# A nanobody against an XRE family transcriptional regulator

The starting design is a 114-residue nanobody that sets all three of its complementarity-determining regions (CDRs) against a mostly helical surface of an XRE family transcriptional regulator from Comamonadaceae.

Target sequence: MPRVVANKPQPRDSASGKELERLQQAFGEHLRALRHDRLITIEQLAELAGLHPNYVGSVERGERNLSLFNIWRLAGGLEVSVSQLVETLPARVVKRVRRAG

Starting design: QVQLVESGGGLVQAGGSLRLSCAASGSILSKYLTGWYRQAPGKQRELVAAINKSGRIKYADSVKGRFTLSRDNAKNTVYLQMNSLKPEDTAVYYCNVDGGRTYWGQGTQVTVSS

Computed backbone of the complex, before any changes:
Amino acid sequence: MPRVVANKPQPRDSASGKELERLQQAFGEHLRALRHDRLITIEQLAELAGLHPNYVGSVERGERNLSLFNIWRLAGGLEVSVSQLVETLPARVVKRVRRAG
Amino acid sequence: QVQLVESGGGLVQAGGSLRLSCAASGSILSKYLTGWYRQAPGKQRELVAAINKSGRIKYADSVKGRFTLSRDNAKNTVYLQMNSLKPEDTAVYYCNVDGGRTYWGQGTQVTVSS
Repeated sequence: MPRVVANKPQPRDSASGKELERLQQAFGEHLRALRHDRLITIEQLAELAGLHPNYVGSVERGERNLSLFNIWRLAGGLEVSVSQLVETLPARVVKRVRRAG
Repeated sequence: QVQLVESGGGLVQAGGSLRLSCAASGSILSKYLTGWYRQAPGKQRELVAAINKSGRIKYADSVKGRFTLSRDNAKNTVYLQMNSLKPEDTAVYYCNVDGGRTYWGQGTQVTVSS
């Protein structure tokens, strides 16, 4: 029986799960746009970043919650800064506890 | 899902020309990195040419100046014009769409005789 090692975060509630999906989708779409702009295939980016092509593909499809280390490796592979790689991520809107006055 | 259909391959003498076409079943060619790969007998598949959504194009060094990639968004088709063909260009040519998943056509044979 094949064993699938899933490194999926388990959100604590449905709102956190939706936030995570939104974040992963936004990162993946931006990564793909940067990679396409540089005319680099998934296999080429994976080689430059030292990652497996299947992993890079899954990131672009919004299926991965990346470590800071892997974000840094992808930025290096694209020859962009980490800030450029994350610049399109949505701002998180949090429910504030308001104080009177 | 996505289907890619290549056409235009065949047998041609060295110095001749062929034009390959790849028609997609959806409006995906203008969204993703799209292009052509080739695989000669006993060799690994290699990139020939790719075009991104903004229209920028990359060619393998071995085909620069001889091959021209173009895209017709209205027909959802990409073309590879191959001029000054050499026996070394003999291969199966594959249309490819690279958008986080990789989609491949069935391939079209190009044979260049000396």

All structures and outcomes here come from computer predictions of the interface, and none has been confirmed by experiment. Residues are numbered sequentially along each chain, without an antibody numbering scheme.

The site centres on the end of a target helix bearing Arg32, Arg35, His36 and Asp37, and on the following loop, Leu39 to Thr41. CDR1 lies over His36 and this loop, while CDR2 gathers around Leu39. CDR3 runs from the same helix to target Ile42 and Arg61. Each new design is made from the best one so far, the baseline, and compared with it.

## The helix end and its loop

The first replacement is D98N in CDR3. Binder Asp98 forms a salt bridge with target Arg35, rests against Thr41 and Ile42, and makes backbone-mediated hydrogen bonds with His36 and Ile42. The design ranks lower and cannot be placed reliably on the target. Asparagine keeps the size of aspartate but trades a charged oxygen for an amide NH2 group, which may disturb the local hydrogen bonding.

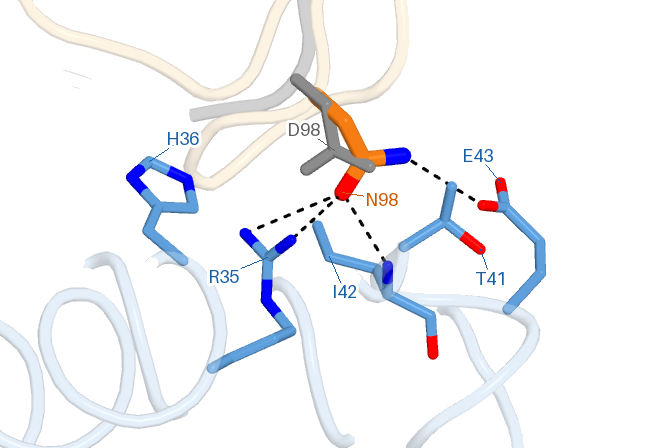
D98N near target Arg35, His36 and Ile42, with the old side chain gray, the new one orange and target residues blue. Each close-up shows one of several predicted models, with close polar atoms joined by dashes; a bond that most other predictions lack is treated as absent in the text.

Y32A removes a CDR1 ring that lies against target Arg32 and His36. The replacement is predicted to be harmless but no improvement, so the baseline stays. Alanine only grazes His36, and CDR3 loses hydrogen bonds to target Ile42 and Arg61. The ring apparently contributes little.

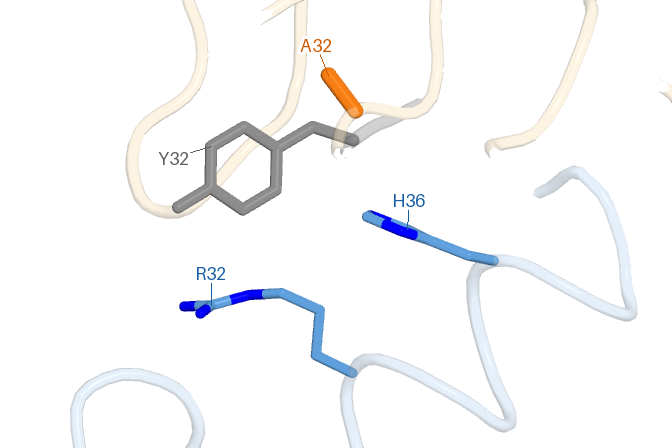
Y32A beside target Arg32 and His36.

Next door, L33Y alters a leucine nestled among target His36, Leu39, Ile40 and Thr41. This design is inferior by the score, and its position on the target is uncertain. A tyrosine may be too bulky or too polar for the space that leucine fills.

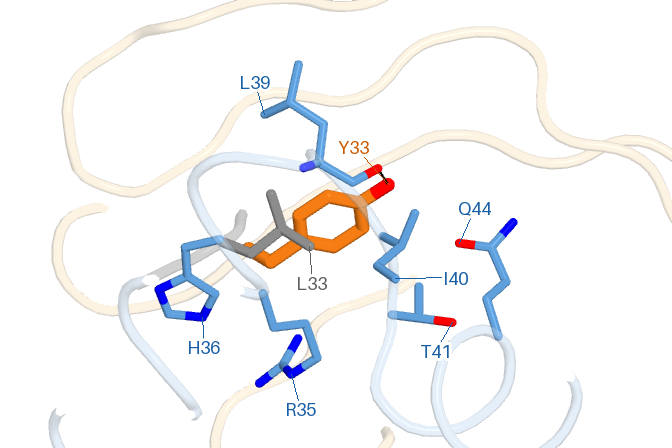
L33Y among target His36, Leu39, Ile40 and Thr41.

I51M/G100P changes an isoleucine that only brushes target Leu39 and a glycine whose backbone hydrogen-bonds to target Arg61. The pair ranks higher and becomes the baseline. Binder Met51 remains marginal, whereas Pro100 keeps the hydrogen bond and lays its ring against target Arg32 and Arg61. The backbone of binder Gly99 switches partners from target Arg32 to Arg35. Added packing and a stiffer loop make proline a plausible cause, although neither replacement is tested alone.

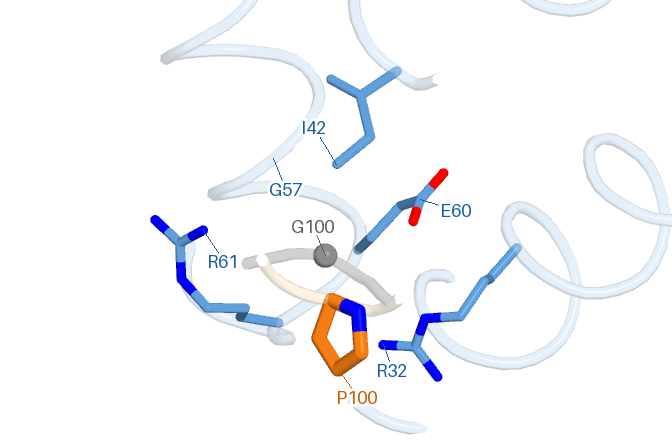
G100P with target Arg32, Ile42, Glu60 and Arg61.

In N52L/T102G, the outgoing asparagine hydrogen-bonds to the backbone of target His36 and contacts His36 and Leu39, while the threonine just reaches target Ile42. The combination is predicted to be very harmful, and no dependable complex emerges. Leucine cannot supply that side-chain hydrogen bond, and glycine may loosen CDR3, so either could be responsible.

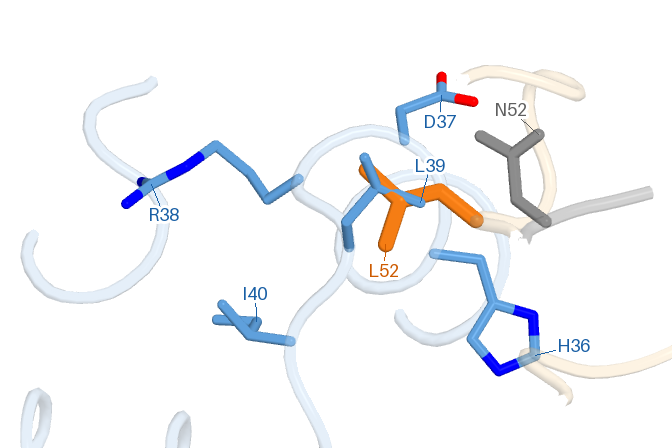
N52L, laid onto the earlier design's pose, near target His36, Asp37 and Leu39.

L33V/D98E shortens the leucine over the target loop and lengthens the aspartate paired with target Arg35. The design ranks lower. Valine still meets target His36 and Leu39 but no longer reaches Ile40 or Thr41. Glutamate keeps the salt bridge, yet loses the hydrogen bond to target Ile42 and approaches the like-charged Glu60. Preserving chemical character seems insufficient when the reach of the side chains changes.

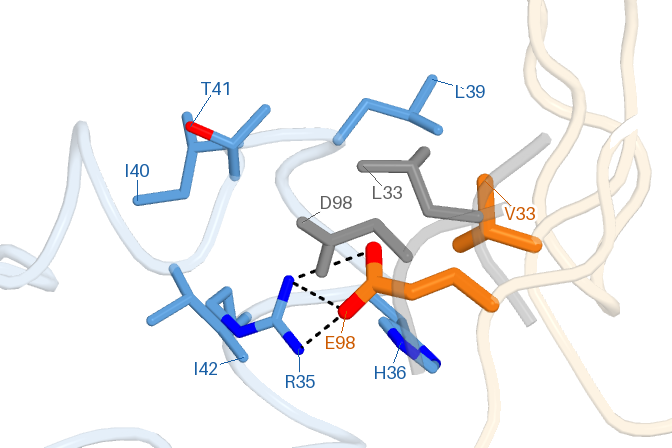
L33V/D98E with target Arg35, His36 and Leu39 through Ile42.

## Around target Ile42 and Leu39

T102D puts an acid in place of the CDR3 threonine that skims target Ile42. The replacement is predicted to be helpful and is carried forward. In this model the aspartate has no stable partner on the target, and binder Leu33 and Asp98 both lose some packing against the target loop. The contacts do not explain the gain.

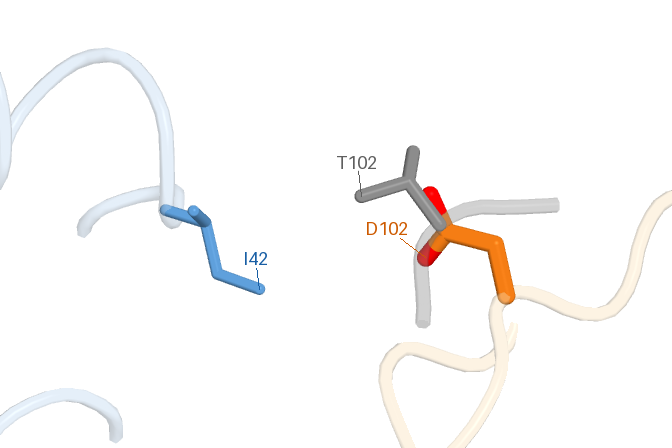
T102D beside target Ile42.

D98G/G99Q removes the side chain paired with target Arg35 and adds one to a glycine lying lightly against target Arg32. By the score, the result is far inferior, with no trustworthy pose. Moving the glycine by one position may reshape CDR3, and it also leaves no side chain at binder position 98 to engage the arginine.

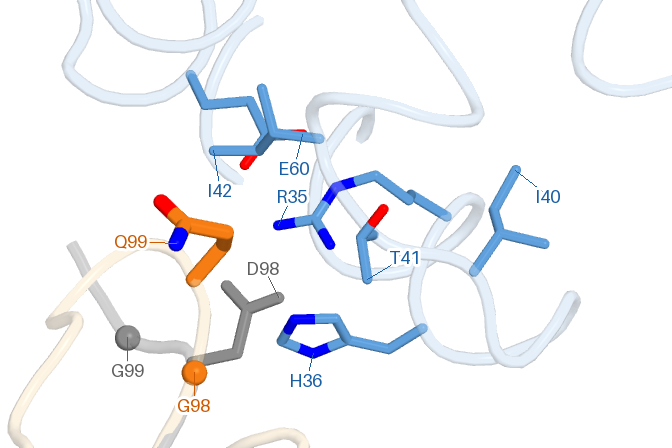
D98G/G99Q, laid onto the earlier design's pose, near target Arg35, His36 and Ile42.

K58R/G99Q changes the same glycine near target Arg32, together with a CDR2 lysine that leans on target Leu39. This design ranks below the baseline. The arginine keeps the packing and adds a hydrogen bond to the Leu39 backbone, while the glutamine hardly engages the target. Since contacts are gained, they do not account for the decline. One possibility is that the loop needs the backbone freedom of glycine.

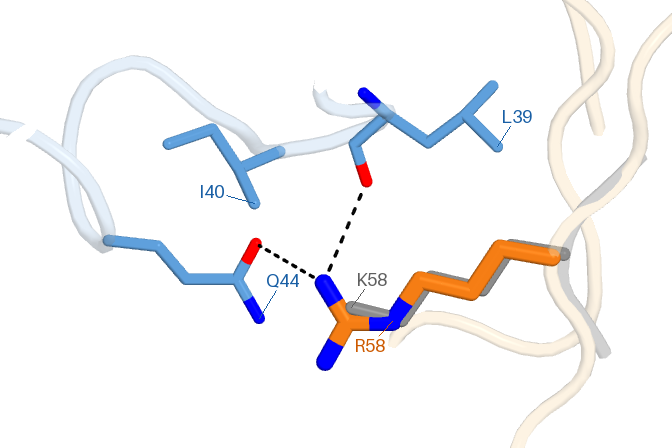
K58R with target Leu39, Ile40 and Gln44.

N52L/G99A combines replacement of the asparagine bonded to the target His36 backbone with a methyl group on the glycine near target Arg32. It ranks far lower, and the model finds no convincing placement. Both designs containing N52L thus fare very poorly, which suggests that the asparagine's hydrogen bond matters, although each carries a second replacement.

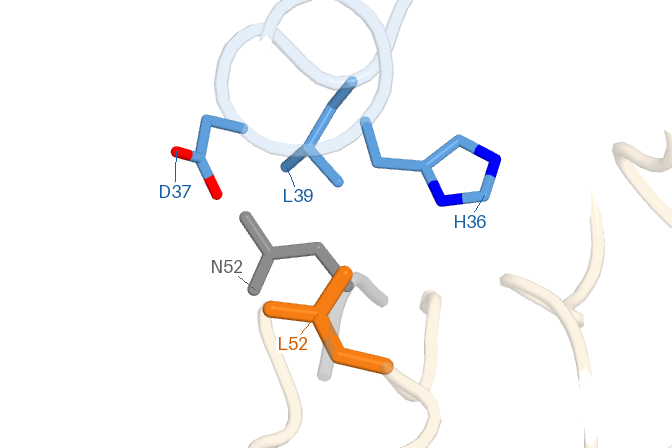
N52L beside target His36, Asp37 and Leu39.

In L33N/D98Y, the leucine being replaced now packs against target His36 alone, and the aspartate still pairs with target Arg35. Together the replacements are predicted to be strongly harmful, leaving the pose unresolved. A polar amide probably suits the leucine's site poorly, and an aromatic ring may crowd the aspartate's, but their effects cannot be separated.

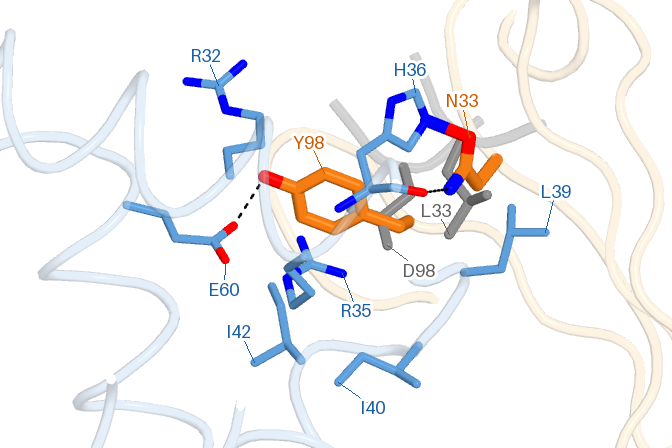
L33N/D98Y among target Arg35, His36, Leu39 and Ile42.

Y32R/R56Y exchanges the tyrosine resting on target His36 and the arginine that covers target Leu39 while hydrogen-bonding to the Asp37 backbone. The design is much inferior by the score and has no reliable docked structure. The new tyrosine may fail to reach that backbone, and the new arginine may be repelled by target Arg32. The earlier tolerance of Y32A suggests that losing the CDR1 ring is not the main problem.

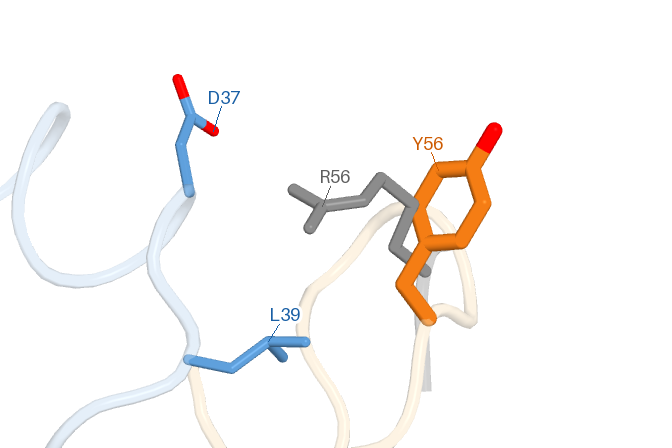
R56Y next to target Asp37 and Leu39.

## The charged residues across the site

D98S shortens the aspartate that forms the salt bridge with target Arg35 and, in this baseline, sits near the like-charged target Glu60. The design ranks higher and takes over as the baseline. Serine hydrogen-bonds to Arg35 and the Ile42 backbone, touches Thr41 and keeps the backbone bond to His36. In the binder framework, Tyr37 gains contacts with target Thr41 and Gln44.

A negative charge is evidently dispensable here. A small hydroxyl may satisfy the polar partners without repelling Glu60, and may fit where the larger asparagine, tried on an earlier baseline, does not.

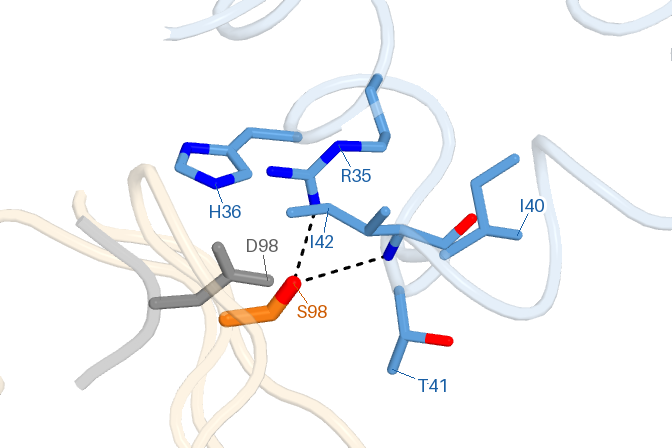
D98S with target Arg35, His36, Thr41 and Ile42.

R56K/R101Y replaces two binder arginines, one bonded to the target Asp37 backbone and lying over Leu39, the other pressed against the like-charged target Arg61. The pair is superior by the score, and both replacements are kept. Lysine preserves the old contacts and adds a salt bridge to Asp37. Tyrosine lies against Arg61 and hydrogen-bonds to it, with no charge repulsion. Better electrostatics at either site could explain the improvement.

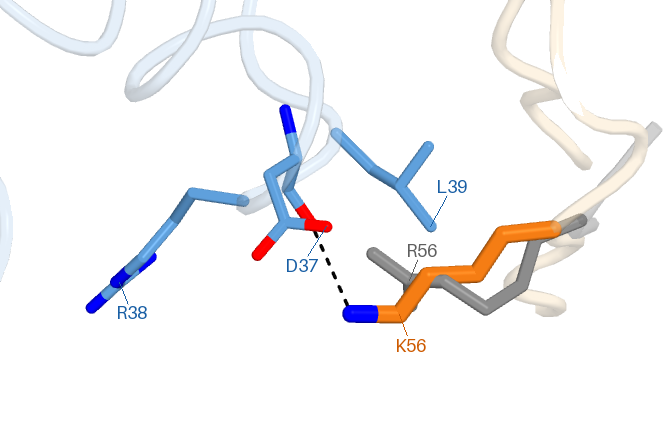
R56K beside target Asp37, Arg38 and Leu39.

D102A trims an aspartate that, in the current baseline, contacts target Thr41 and Ile42 and hydrogen-bonds to the backbones of Ile42 and Glu43, despite the nearby charge of Glu43. The design ranks far lower. Alanine makes only glancing contact with Ile42 and Glu43, and elsewhere binder Lys56 loses its salt bridge. Backbone NH groups at the start of a helix are good partners for a carboxylate, so the aspartate probably caps this target helix in a way that alanine cannot.

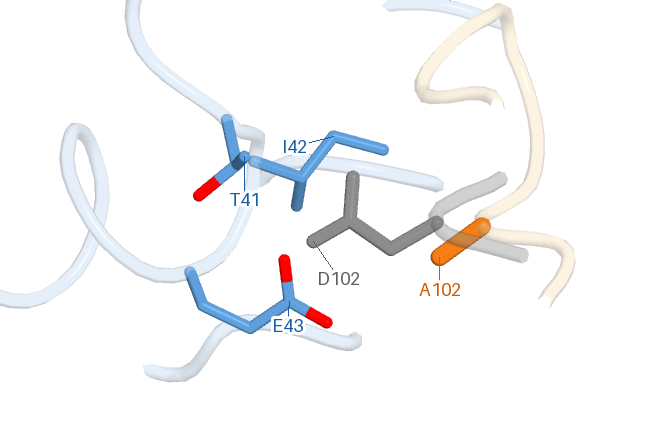
D102A at target Thr41, Ile42 and Glu43.

## The edge at target Arg61

Y101K puts a positive charge in place of the tyrosine that both packs against and hydrogen-bonds to target Arg61. The replacement is predicted to be harmful. Lysine scarcely meets target Ile42 or Arg61, and binder Pro100 loses its packing on target Arg32. A flexible cation is probably a poor substitute for a flat ring beside an arginine.

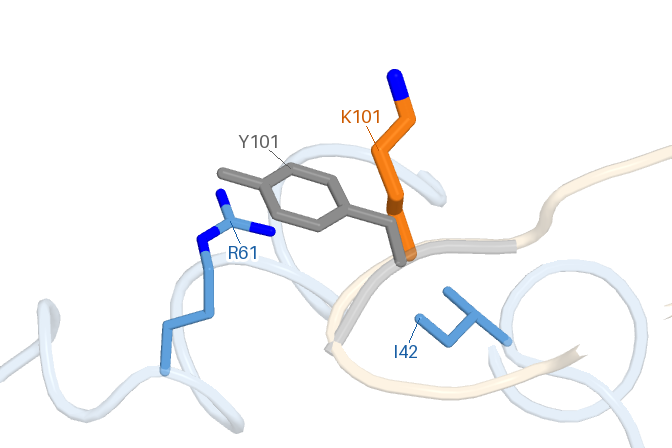
Y101K near target Ile42 and Arg61.

Y101D offers target Arg61 a negative charge in place of the same ring and its hydrogen bond. This design also ranks lower. Aspartate does form a salt bridge with Arg61, but the backbone hydrogen bonds from binder Gly99 to target Arg32 and from binder Pro100 to Arg61 disappear. The charge pair apparently does not make up for the lost ring packing and backbone contacts.

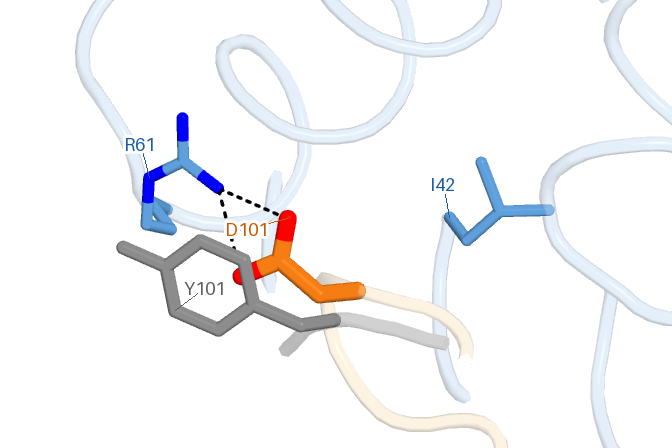
Y101D near target Ile42 and Arg61.

## The interface as a whole

The best design is I51M/R56K/D98S/G100P/R101Y/T102D. It ranks far higher than the starting design, and its interface is predicted with confidence.

Final design: QVQLVESGGGLVQAGGSLRLSCAASGSILSKYLTGWYRQAPGKQRELVAAMNKSGKIKYADSVKGRFTLSRDNAKNTVYLQMNSLKPEDTAVYYCNVSGPYDYWGQGTQVTVSS

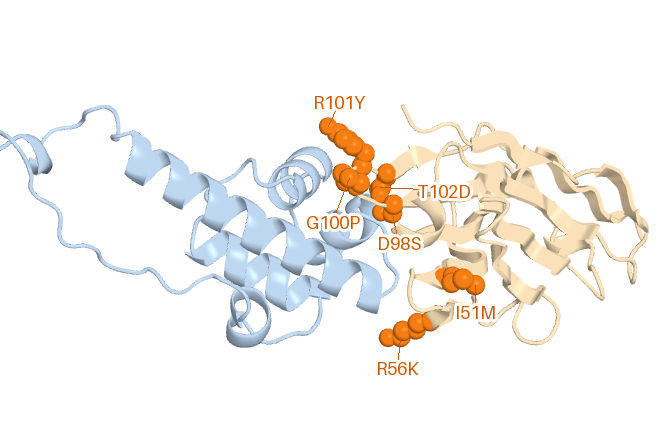
The final complex, with the target pale blue, the binder pale orange and side chains that differ from the start shown as orange spheres.

The predictions favor a binder whose CDR3 follows the target closely and hydrogen-bonds to its backbone. Small, polar Ser98 suits target Arg35, and Asp102 suits the helix start at target Ile42 and Glu43. Between them, binder Gly99 and Pro100 supply backbone hydrogen bonds, while Tyr101 serves target Arg61 better than lysine or aspartate does.

Around target His36 and Leu39, the favored arrangement has a medium-sized hydrophobic residue at binder position 33, a hydrogen-bonding asparagine at 52, and lysines at 56 and 58 that combine packing with backbone bonds. The evidence for these CDR2 positions comes only from paired replacements. The framework also takes part, with binder Tyr37 meeting target Thr41 and Gln44 and binder Arg45 pairing with target Glu43, whereas the ring of binder Tyr32 appears optional.

The predictions argue against tyrosine at binder position 33, asparagine at 98 and especially alanine at 102. Less directly, they discourage large side chains or glycine at 98, leucine at 52 and replacement of Gly99. On this target, they favor a close fit and intact backbone hydrogen bonds over a salt bridge gained at their expense.